The target was a conserved bacterial protein of the DIM6/NTAB family: MDKYFYAPTGEHELQYSPVNAIIGPRPIGWISSVSPSGQANLAPYSFFNVFNRKPPIIGFASIGRKDSVRNIEATGQFCWNMVSTSQLAAMDATSDPITGDEFEFAGIEKAPSRLIAVPQVAQSHAVFECLLTQIEQLKDASGKVTESVMVFGEVIGVHLDRSMIDDGLFITERAEPLLRSGGAETYFRITAESRIDYRR

The starting design was an 80-residue minibinder: MYNLFISIVDDNGEVEFFEADISEEAAEDIRDNIEEFIESLGEDGTKATIIKRQGYPVLAEFEKDGEISRVTVAISEKEQ

Backbone model:
Amino acid sequence: MDKYFYAPTGEHELQYSPVNAIIGPRPIGWISSVSPSGQANLAPYSFFNVFNRKPPIIGFASIGRKDSVRNIEATGQFCWNMVSTSQLAAMDATSDPITGDEFEFAGIEKAPSRLIAVPQVAQSHAVFECLLTQIEQLKDASGKVTESVMVFGEVIGVHLDRSMIDDGLFITERAEPLLRSGGAETYFRITAESRIDYRR
Amino acid sequence: MYNLFISIVDDNGEVEFFEADISEEAAEDIRDNIEEFIESLGEDGTKATIIKRQGYPVLAEFEKDGEISRVTVAISEKEQ
């Protein structure tokens, strides 16, 4: 197989860096938070995943200290809201820089949390209530600080639509989760046809 | 200078927030006496159970007369 090589800091023949398309598609971190005064915030993050099983710990990366990060630093709490394929336009509307409540701006109905004081996306098939565990500024290989901040949270409560459960199992493709790829506008969806069950 | 944040959510989903600027000395005192501080937030007759993680935020459950609420306390250092 003939391979193309480039260094990210050097010249290359590609139109754009493919790194985010190669590491993809990725789950989307649709993060809700509150300011110290109680103002709601909701924003999507495409650098998101789970990083520990017991206890469950999730993490997202923000380029710059945006409202979500400032809120979470001050309050120690946030929710992750699953975004399904049908919610793409609503989720995208929450990425706009606005003054005020993104739930109201995007017409998204709130649901209350049980353990923390953060509003949830009412229509999300799954929501995690999280307590902040750590915030890490990312550094390059020379130790120089980048713009990126990782936020980690321990999942302390799970809300899950019963219709996504079959015989005690969460059915991922039934939730139709939306995934982010590279480029400005590329997403993928999960279908039952793409499911593979592998026994060792 | 530090920021003290407290949130309370009841069984109906109603929320209350409290925020204050506090000195480093006050932040240290709360940190060193977190259980006493949490208990002081409740009304007389409230049973407090701390469901906490080491450090902040601290999560507690208050029960009084069969009513339950959840309290979160966070202290963070203010920039500038």
């Amino acid at each position: 197989m003939d391979k193309y090589f480039y260094a990210p800091t050097g010249e290359h023949e590609l139109q754009y860096s493919p790194v985010n398309a190669i590491i993809g598609p990725r789950p989307i971190g649709w993060i809700s938070s509150v300011s110290p005064s109680g103002q709601a915030n909701l924003a999507p993050y495409s650098f998101f995943n789970v990083f520990n099983r017991k206890p469950p710990i999730i993490g997202f990366a923000s380029i710059g200290r945006k409202d979500s990060v400032r809120n979470i630093e001050a309050t120690g709490q946030f929710c992750w809201n699953m975004v399904s394929t049908s919610q793409l336009a609503a989720m995208d509307a929450t990425s706009d820089p606005i003054t005020g409540d993104e739930f109201e701006f995007a017409g998204i109905e709130k649901a209350p949390s049980r353990l923390i004081a953060v509003p949830q996306v009412a229509q999300s098939h799954a929501v995690f209530e999280c307590l902040l565990t750590q915030i890490e500024q990312l550094k390059d290989a020379s130790g120089k600080v980048t713009e990126s901040v990782m936020v980690f949270g321990e999942v302390i409560g799970v809300h899950l639509d019963r219709s996504m459960i079959d015989d005690g199992l969460f059915i991922t493709e039934r939730a139709e989760p939306l995934l982010r790829s590279g480029g400005a506008e590329t997403y993928f969806r999960i279908t039952a046809e793409s499911r593979i069950d592998y026994r060792r | 200078m530090y920021n003290l944040f407290i949130s309370i959510v009841d069984d109906n989903g109603e929320v209350e927030f409290f925020e204050a600027d506090i000195s480093e000395e006050a932040a240290e005192d709360i940190r060193d006496n977190i259980e006493e501080f949490i208990e002081s937030l409740g009304e007389d007759g409230t049973k407090a159970t701390i469901i906490k993680r080491q450090g902040y935020p601290v999560l507690a459950e208050f029960e009084k007369d069969g009513e339950i609420s959840r309290v979160t306390v966070a202290i963070s250092e203010k920039e500038q």

The site was a largely nonpolar surface running from the target's Val34 and Pro36, past Thr75 and the polar Gln77, to Leu115, Ile116, Ala117, Leu131 and Leu132. The binder met it with side chains from strands 1, 2, 4 and 5. Each trial changed the best design so far, called the reference, beginning with the starting design. All structures and outcomes here were computed predictions, not measurements.

## Trial 1: S7N, V15I, L59I

With S7N, V15I and L59I, the design was predicted to bind far worse. In the reference, the binder's Ser7 (strand 1) hydrogen-bonded to the target's Gln77, while its Val15 (strand 2) and Leu59 (strand 4) rested on the target's Ala117 and Leu131. The variant could not be placed reliably on the target, and no single change could be blamed.

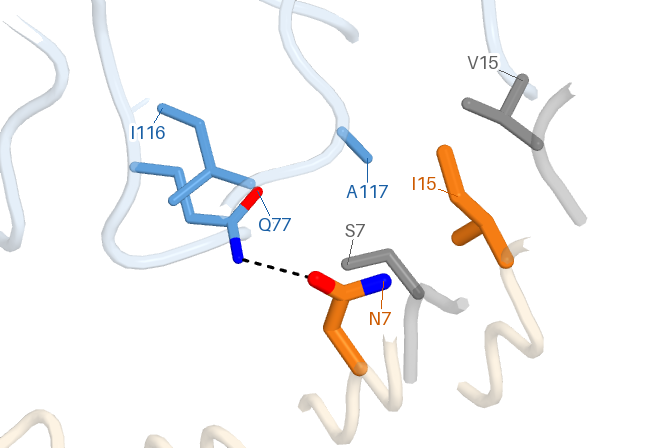
S7N and V15I, with old side chains in gray, new ones in orange, and the target's Gln77, Ile116 and Ala117 in blue. Throughout, dashed lines are the polar contacts of just the one model drawn; some don't hold up in repeat predictions, and the text doesn't count them.

## Trial 2: F5H, V15A, F17K

F5H, V15A and F17K brought a large predicted loss. The binder's Phe5, on strand 1, had covered the target's Pro36 and Thr75, and its Phe17, on strand 2, had lain across the target's Val34, Gly38 and Ala117. No convincing complex formed. Making both positions polar while trimming the binder's Val15 probably removed too much hydrophobic surface.

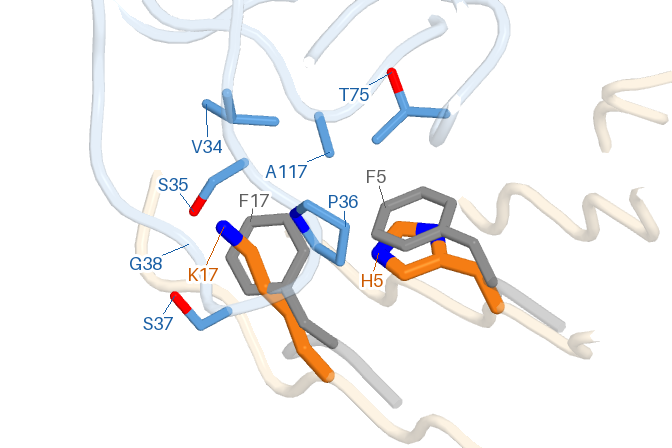
F17K and F5H with the target's Val34, Pro36, Gly38, Thr75 and Ala117.

## Trial 3: S7V, E19R, R70K

Predicted affinity was much lower after S7V, E19R and R70K, and the binder's position became uncertain. Valine lacked the hydroxyl that had bonded to the target's Gln77. E19R reversed a strand 2 charge beside the target's Pro36, and R70K shortened a strand 5 side chain that had leaned on the target's Leu115. Any of these could have contributed.

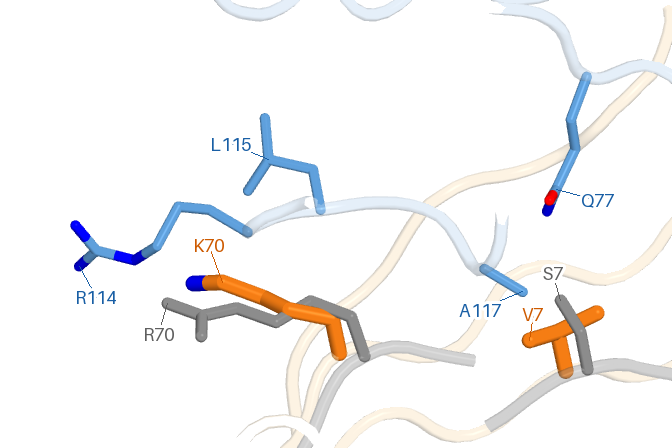
R70K and S7V near the target's Gln77, Arg114 and Leu115.

## Trial 4: F5P, L59I, A74G

Combining F5P, L59I and A74G made a far poorer predicted binder, with no dependable bound arrangement. The binder's Ala74, on strand 5, had touched the target's Thr75 with a methyl group that glycine lacks. Proline and glycine both tend to destabilize strands, so the sheet itself may have suffered.

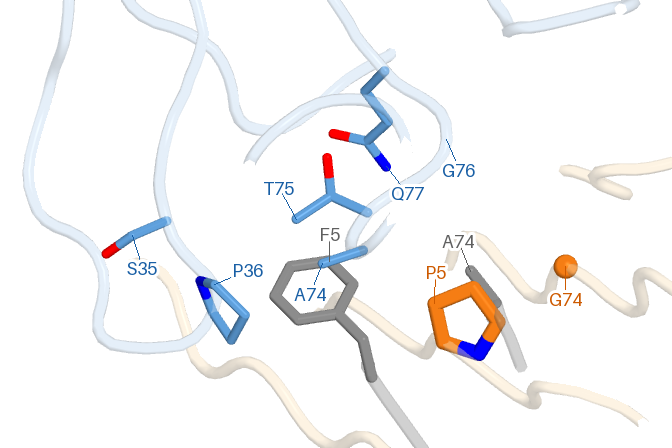
F5P and A74G beside the target's Pro36 and Thr75.

## Trial 5: Q54L

Q54L alone was predicted to bind more weakly. The binder's Gln54, on strand 3, had no consistent partner, and leucine only grazed the target's Leu132, Thr133 and Glu154. A nonpolar group beside that glutamate may have been a poor trade for so little packing.

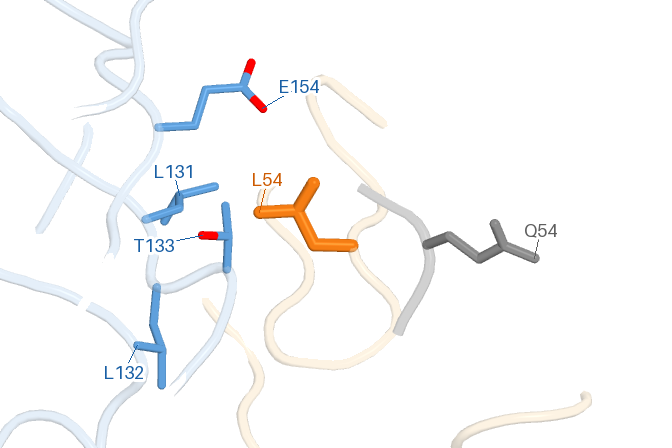
Q54L with the target's Leu132, Thr133 and Glu154.

## Trial 6: S7K

The single change S7K caused a large predicted loss. Serine's hydrogen bond to the target's Gln77 gave way to a complex too uncertain to interpret. A long, charged lysine probably could not fit where the small hydroxyl had sat, consistent with the losses in trials that included asparagine or valine here.

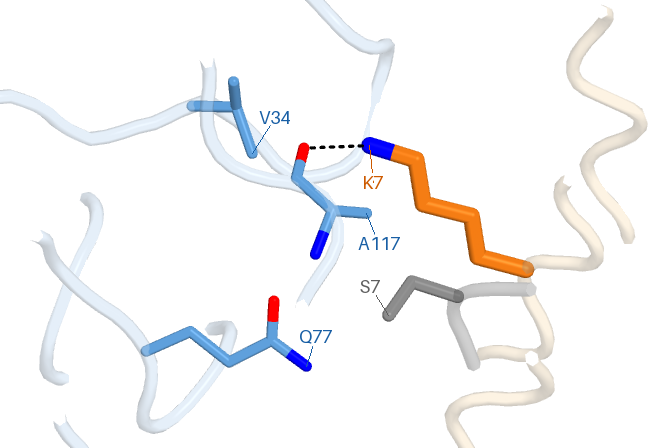
S7K among the target's Val34, Gln77 and Ala117.

## Trial 7: V9N

V9N was predicted to bind much more weakly. The binder's Val9, on strand 1, had nestled against the target's Leu115 and Ile116, whereas asparagine hydrogen-bonded to the Ile116 backbone. The binder's Thr72 also gained a bond to the target's Gln77, while its Pro57 lost touch with the target's Leu132. New hydrogen bonds apparently did not repay the lost nonpolar packing, perhaps because polar groups must shed water to form them.

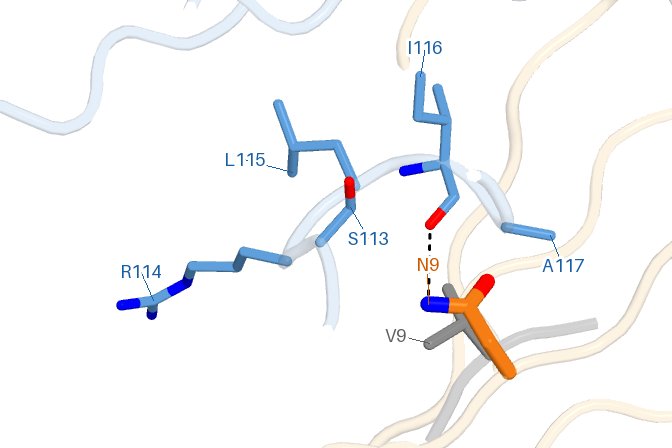
V9N against the target's Leu115, Ile116 and Ala117.

## Trial 8: T72V

T72V left predicted affinity about the same. The binder's Thr72, on strand 5, had only brushed the target's Thr75, Gln77, Leu115 and Ile116. Valine, similar in shape but with a methyl in place of the hydroxyl, settled against Gln77. The hydroxyl seemed dispensable, but the starting design remained the reference.

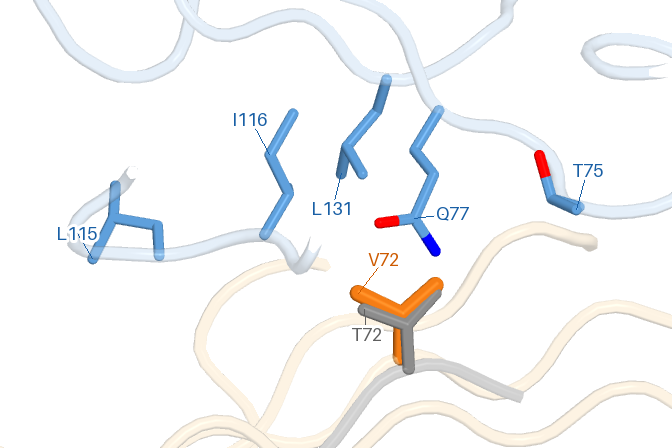
T72V with the target's Thr75, Gln77, Leu115 and Ile116.

## Trial 9: L59A

L59A produced a far poorer predicted binder. Leucine had reached from strand 4 to the target's Leu131, and with alanine no reliable binding mode emerged. This suggested that the contact needed leucine's reach, which a lone methyl could not supply.

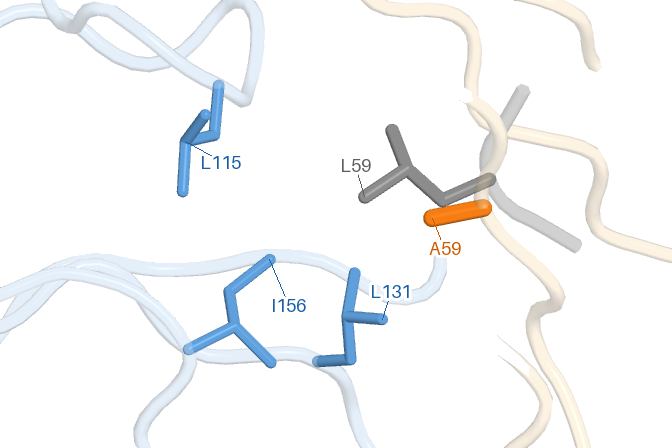
L59A near the target's Leu115, Leu131 and Ile156.

## Trial 10: Y56D

Predicted affinity was lower with Y56D. Both tyrosine and aspartate in this binder loop made only glancing contact with the target's Leu132, and the binder's Val9 even gained packing against the target's Ala117. The contacts did not explain the loss.

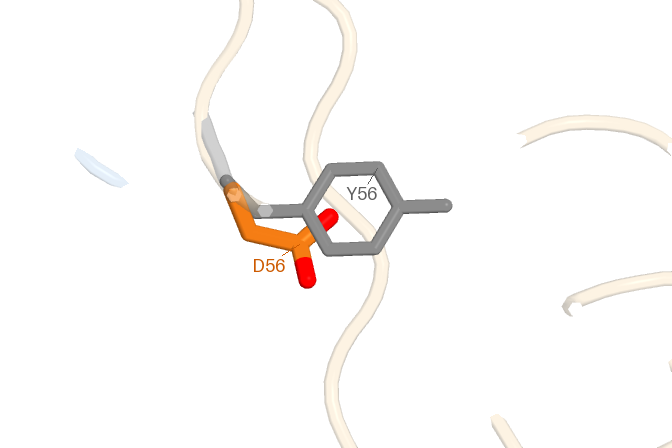
Y56D, with no target residue close enough to be drawn.

## Trial 11: F5Y, R53K, E79Q

The design carrying F5Y, R53K and E79Q was predicted to bind far worse. Tyrosine still covered the target's Pro36 and Thr75, and binder positions 53 (strand 3) and 79 (a loop) had no lasting target contact before or after. The binder's Phe17, however, came away from the target's Ala117. The added hydroxyl may have disturbed nearby packing, though F5Y was not tested alone.

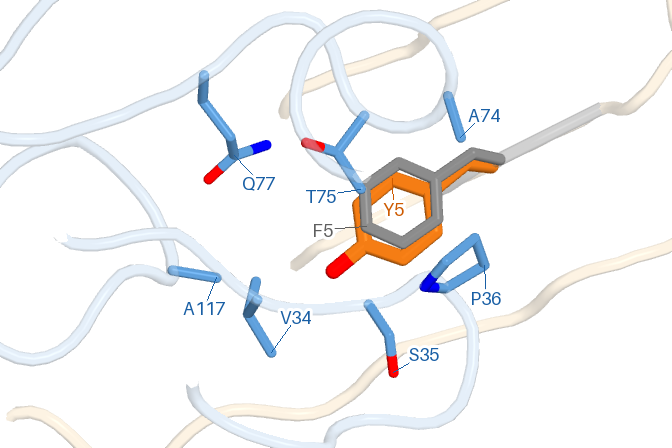
F5Y with the target's Pro36, Thr75 and Ala117.

## Trial 12: F5W, V9Y, L59I

F5W, V9Y and L59I together gave a large predicted loss and no trustworthy complex. Bigger rings on strand 1 may have crowded the target around Pro36 and Leu115. Isoleucine also altered the shape facing the target's Leu131, but its own effect could not be separated.

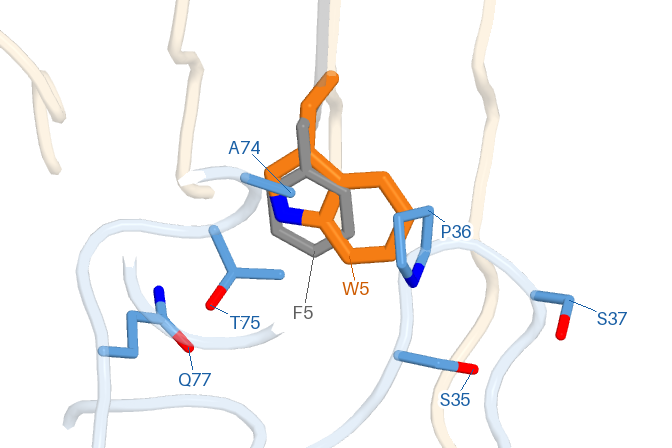
F5W beside the target's Pro36, Thr75 and Gln77.

## Trial 13: F17Y

With F17Y, predicted affinity was essentially unchanged. Tyrosine kept the ring's contacts with the target's Val34, Gly38 and Ala117 and added a hydrogen bond to the Ala117 backbone. The binder's Thr72 also bonded to the target's Gln77. The preserved packing seemed to matter more than the extra bonds, and the change was not kept.

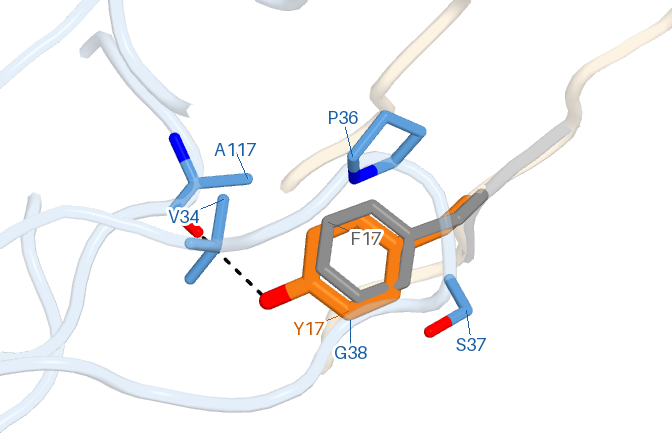
F17Y over the target's Val34, Gly38 and Ala117.

## Trial 14: F17W

F17W was predicted to bind worse. Tryptophan lay against the target's Ser37 and Gly38 and bonded to the Ser37 backbone, but gave up Val34 and Ala117. Elsewhere, the binder's Thr72 bonded to the target's Gln77, and its Arg70 no longer sat near the target's like-charged Arg114. These apparent benefits were probably outweighed by the larger ring's poorer fit on the nonpolar patch.

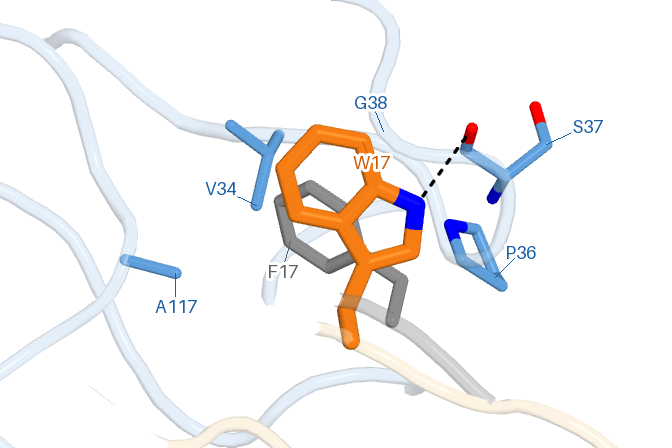
F17W with the target's Val34, Ser37, Gly38 and Ala117.

## Trial 15: N3V, E19K, E79Y

After N3V, E19K and E79Y, predicted affinity was far lower, and the binder had no well-defined placement. Its Asn3, on strand 1, had skimmed the target's Ala74, its Glu19 had rested on the target's Pro36, and its Glu79 had lacked a regular partner. As in trial 3, a positive charge at position 19 accompanied the loss without being isolated as the cause.

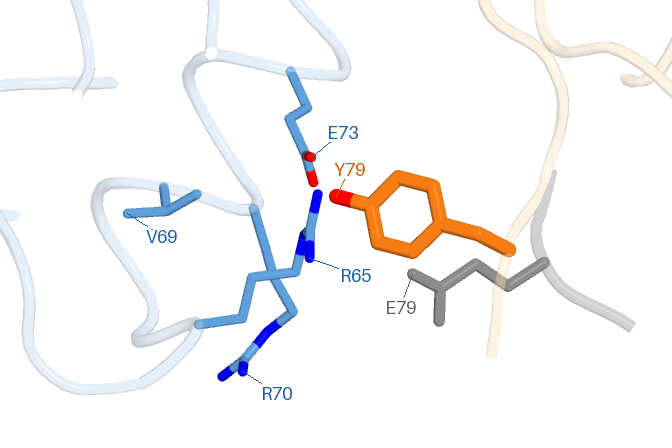
E79Y, laid onto the reference's pose, with the target's Arg65, Val69, Arg70 and Glu73.

## Trial 16: F5V, T72V, E79R

With F5V, T72V and E79R, the design was predicted to bind better and became the reference. The binder's Val5 kept the contacts with the target's Pro36 and Thr75, and its Val72 fitted against the target's Gln77, Ile116 and Leu131. Its Arg79 came near the target's Arg65, a pairing that would normally repel.

Valine suits strands, and a smaller residue at position 5 may have let the sheet sit closer. T72V alone had been neutral, so the gain appeared to need at least one of the other changes.

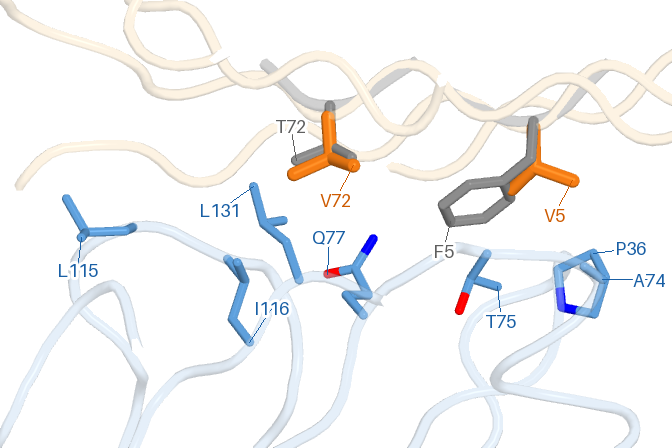
F5V and T72V with the target's Pro36, Thr75, Gln77, Ile116 and Leu131.

## Trial 17: R31K

R31K was predicted to bind about as well as the new reference and was not carried forward. The swap preserved a positive charge on the binder's first helix, where neither side chain consistently reached the target.

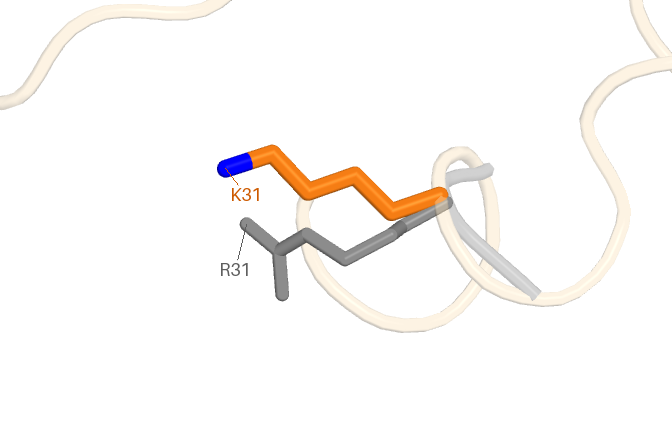
R31K, with no target residue near enough to be shown.

## Trial 18: P57V

P57V gave a predicted gain and was kept. The binder's Pro57, on strand 4, had touched the target's Gly76, Leu131 and Leu132. Valine retained only Gly76, but its neighbors did more. The binder's Gln54 hydrogen-bonded to the target's Glu154, and its Tyr56 bonded to the backbone of the target's Glu73 and lay against Leu132. Removing proline's backbone constraint may have let this segment settle onto the target.

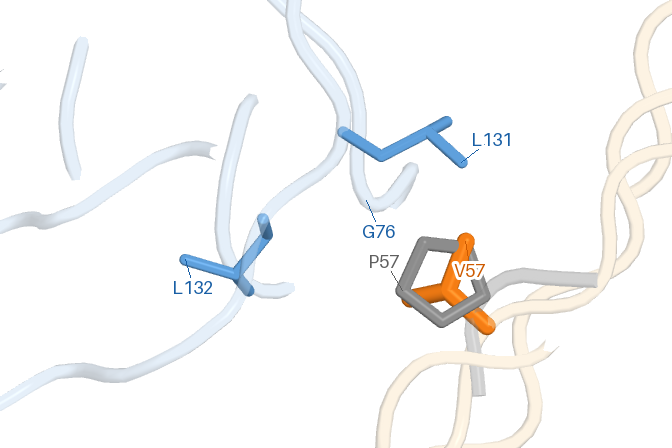
P57V beside the target's Gly76, Leu131 and Leu132.

## The final design

The best design came from trial 18. It carried F5V, P57V, T72V and E79R, and was predicted to bind far more tightly than the start, with a confidently modelled interface.

Its sequence was: MYNLVISIVDDNGEVEFFEADISEEAAEDIRDNIEEFIESLGEDGTKATIIKRQGYVVLAEFEKDGEISRVVVAISEKRQ

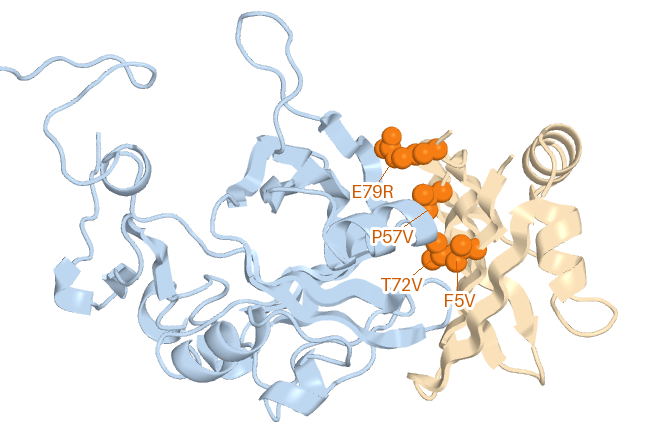
The final complex, with the target in pale blue, the binder in pale orange and side chains that differ from the start as orange spheres.

The predictions favored a mostly nonpolar sheet around one small polar residue, the binder's Ser7, bonded to the target's Gln77. Single changes pointed to three more key binder positions: valine at 9 against the target's Ile116, leucine at 59 against its Leu131, and phenylalanine or tyrosine at 17 across its Val34, Gly38 and Ala117. Compact side chains completed the binder's face, with valines at 5, 15, 57 and 72 and alanine at 74.

At the edge, the favored design used polar residues. Its Lys52 formed a salt bridge and its Gln54 a hydrogen bond with the target's Glu154. Its Tyr56 bonded to the backbone of the target's Glu73, and its Arg79 formed a salt bridge with that same glutamate, despite the target's nearby Arg65.

The predictions argued against lysine at binder position 7, asparagine at 9, tryptophan at 17, leucine at 54, aspartate at 56 and alanine at 59. Larger rings at 5, positive charges at 19, and new prolines or glycines in the strands were also suspect, though only tested alongside other changes. Above all, the predictions favored keeping well-fitted nonpolar packing over trading it for an extra hydrogen bond.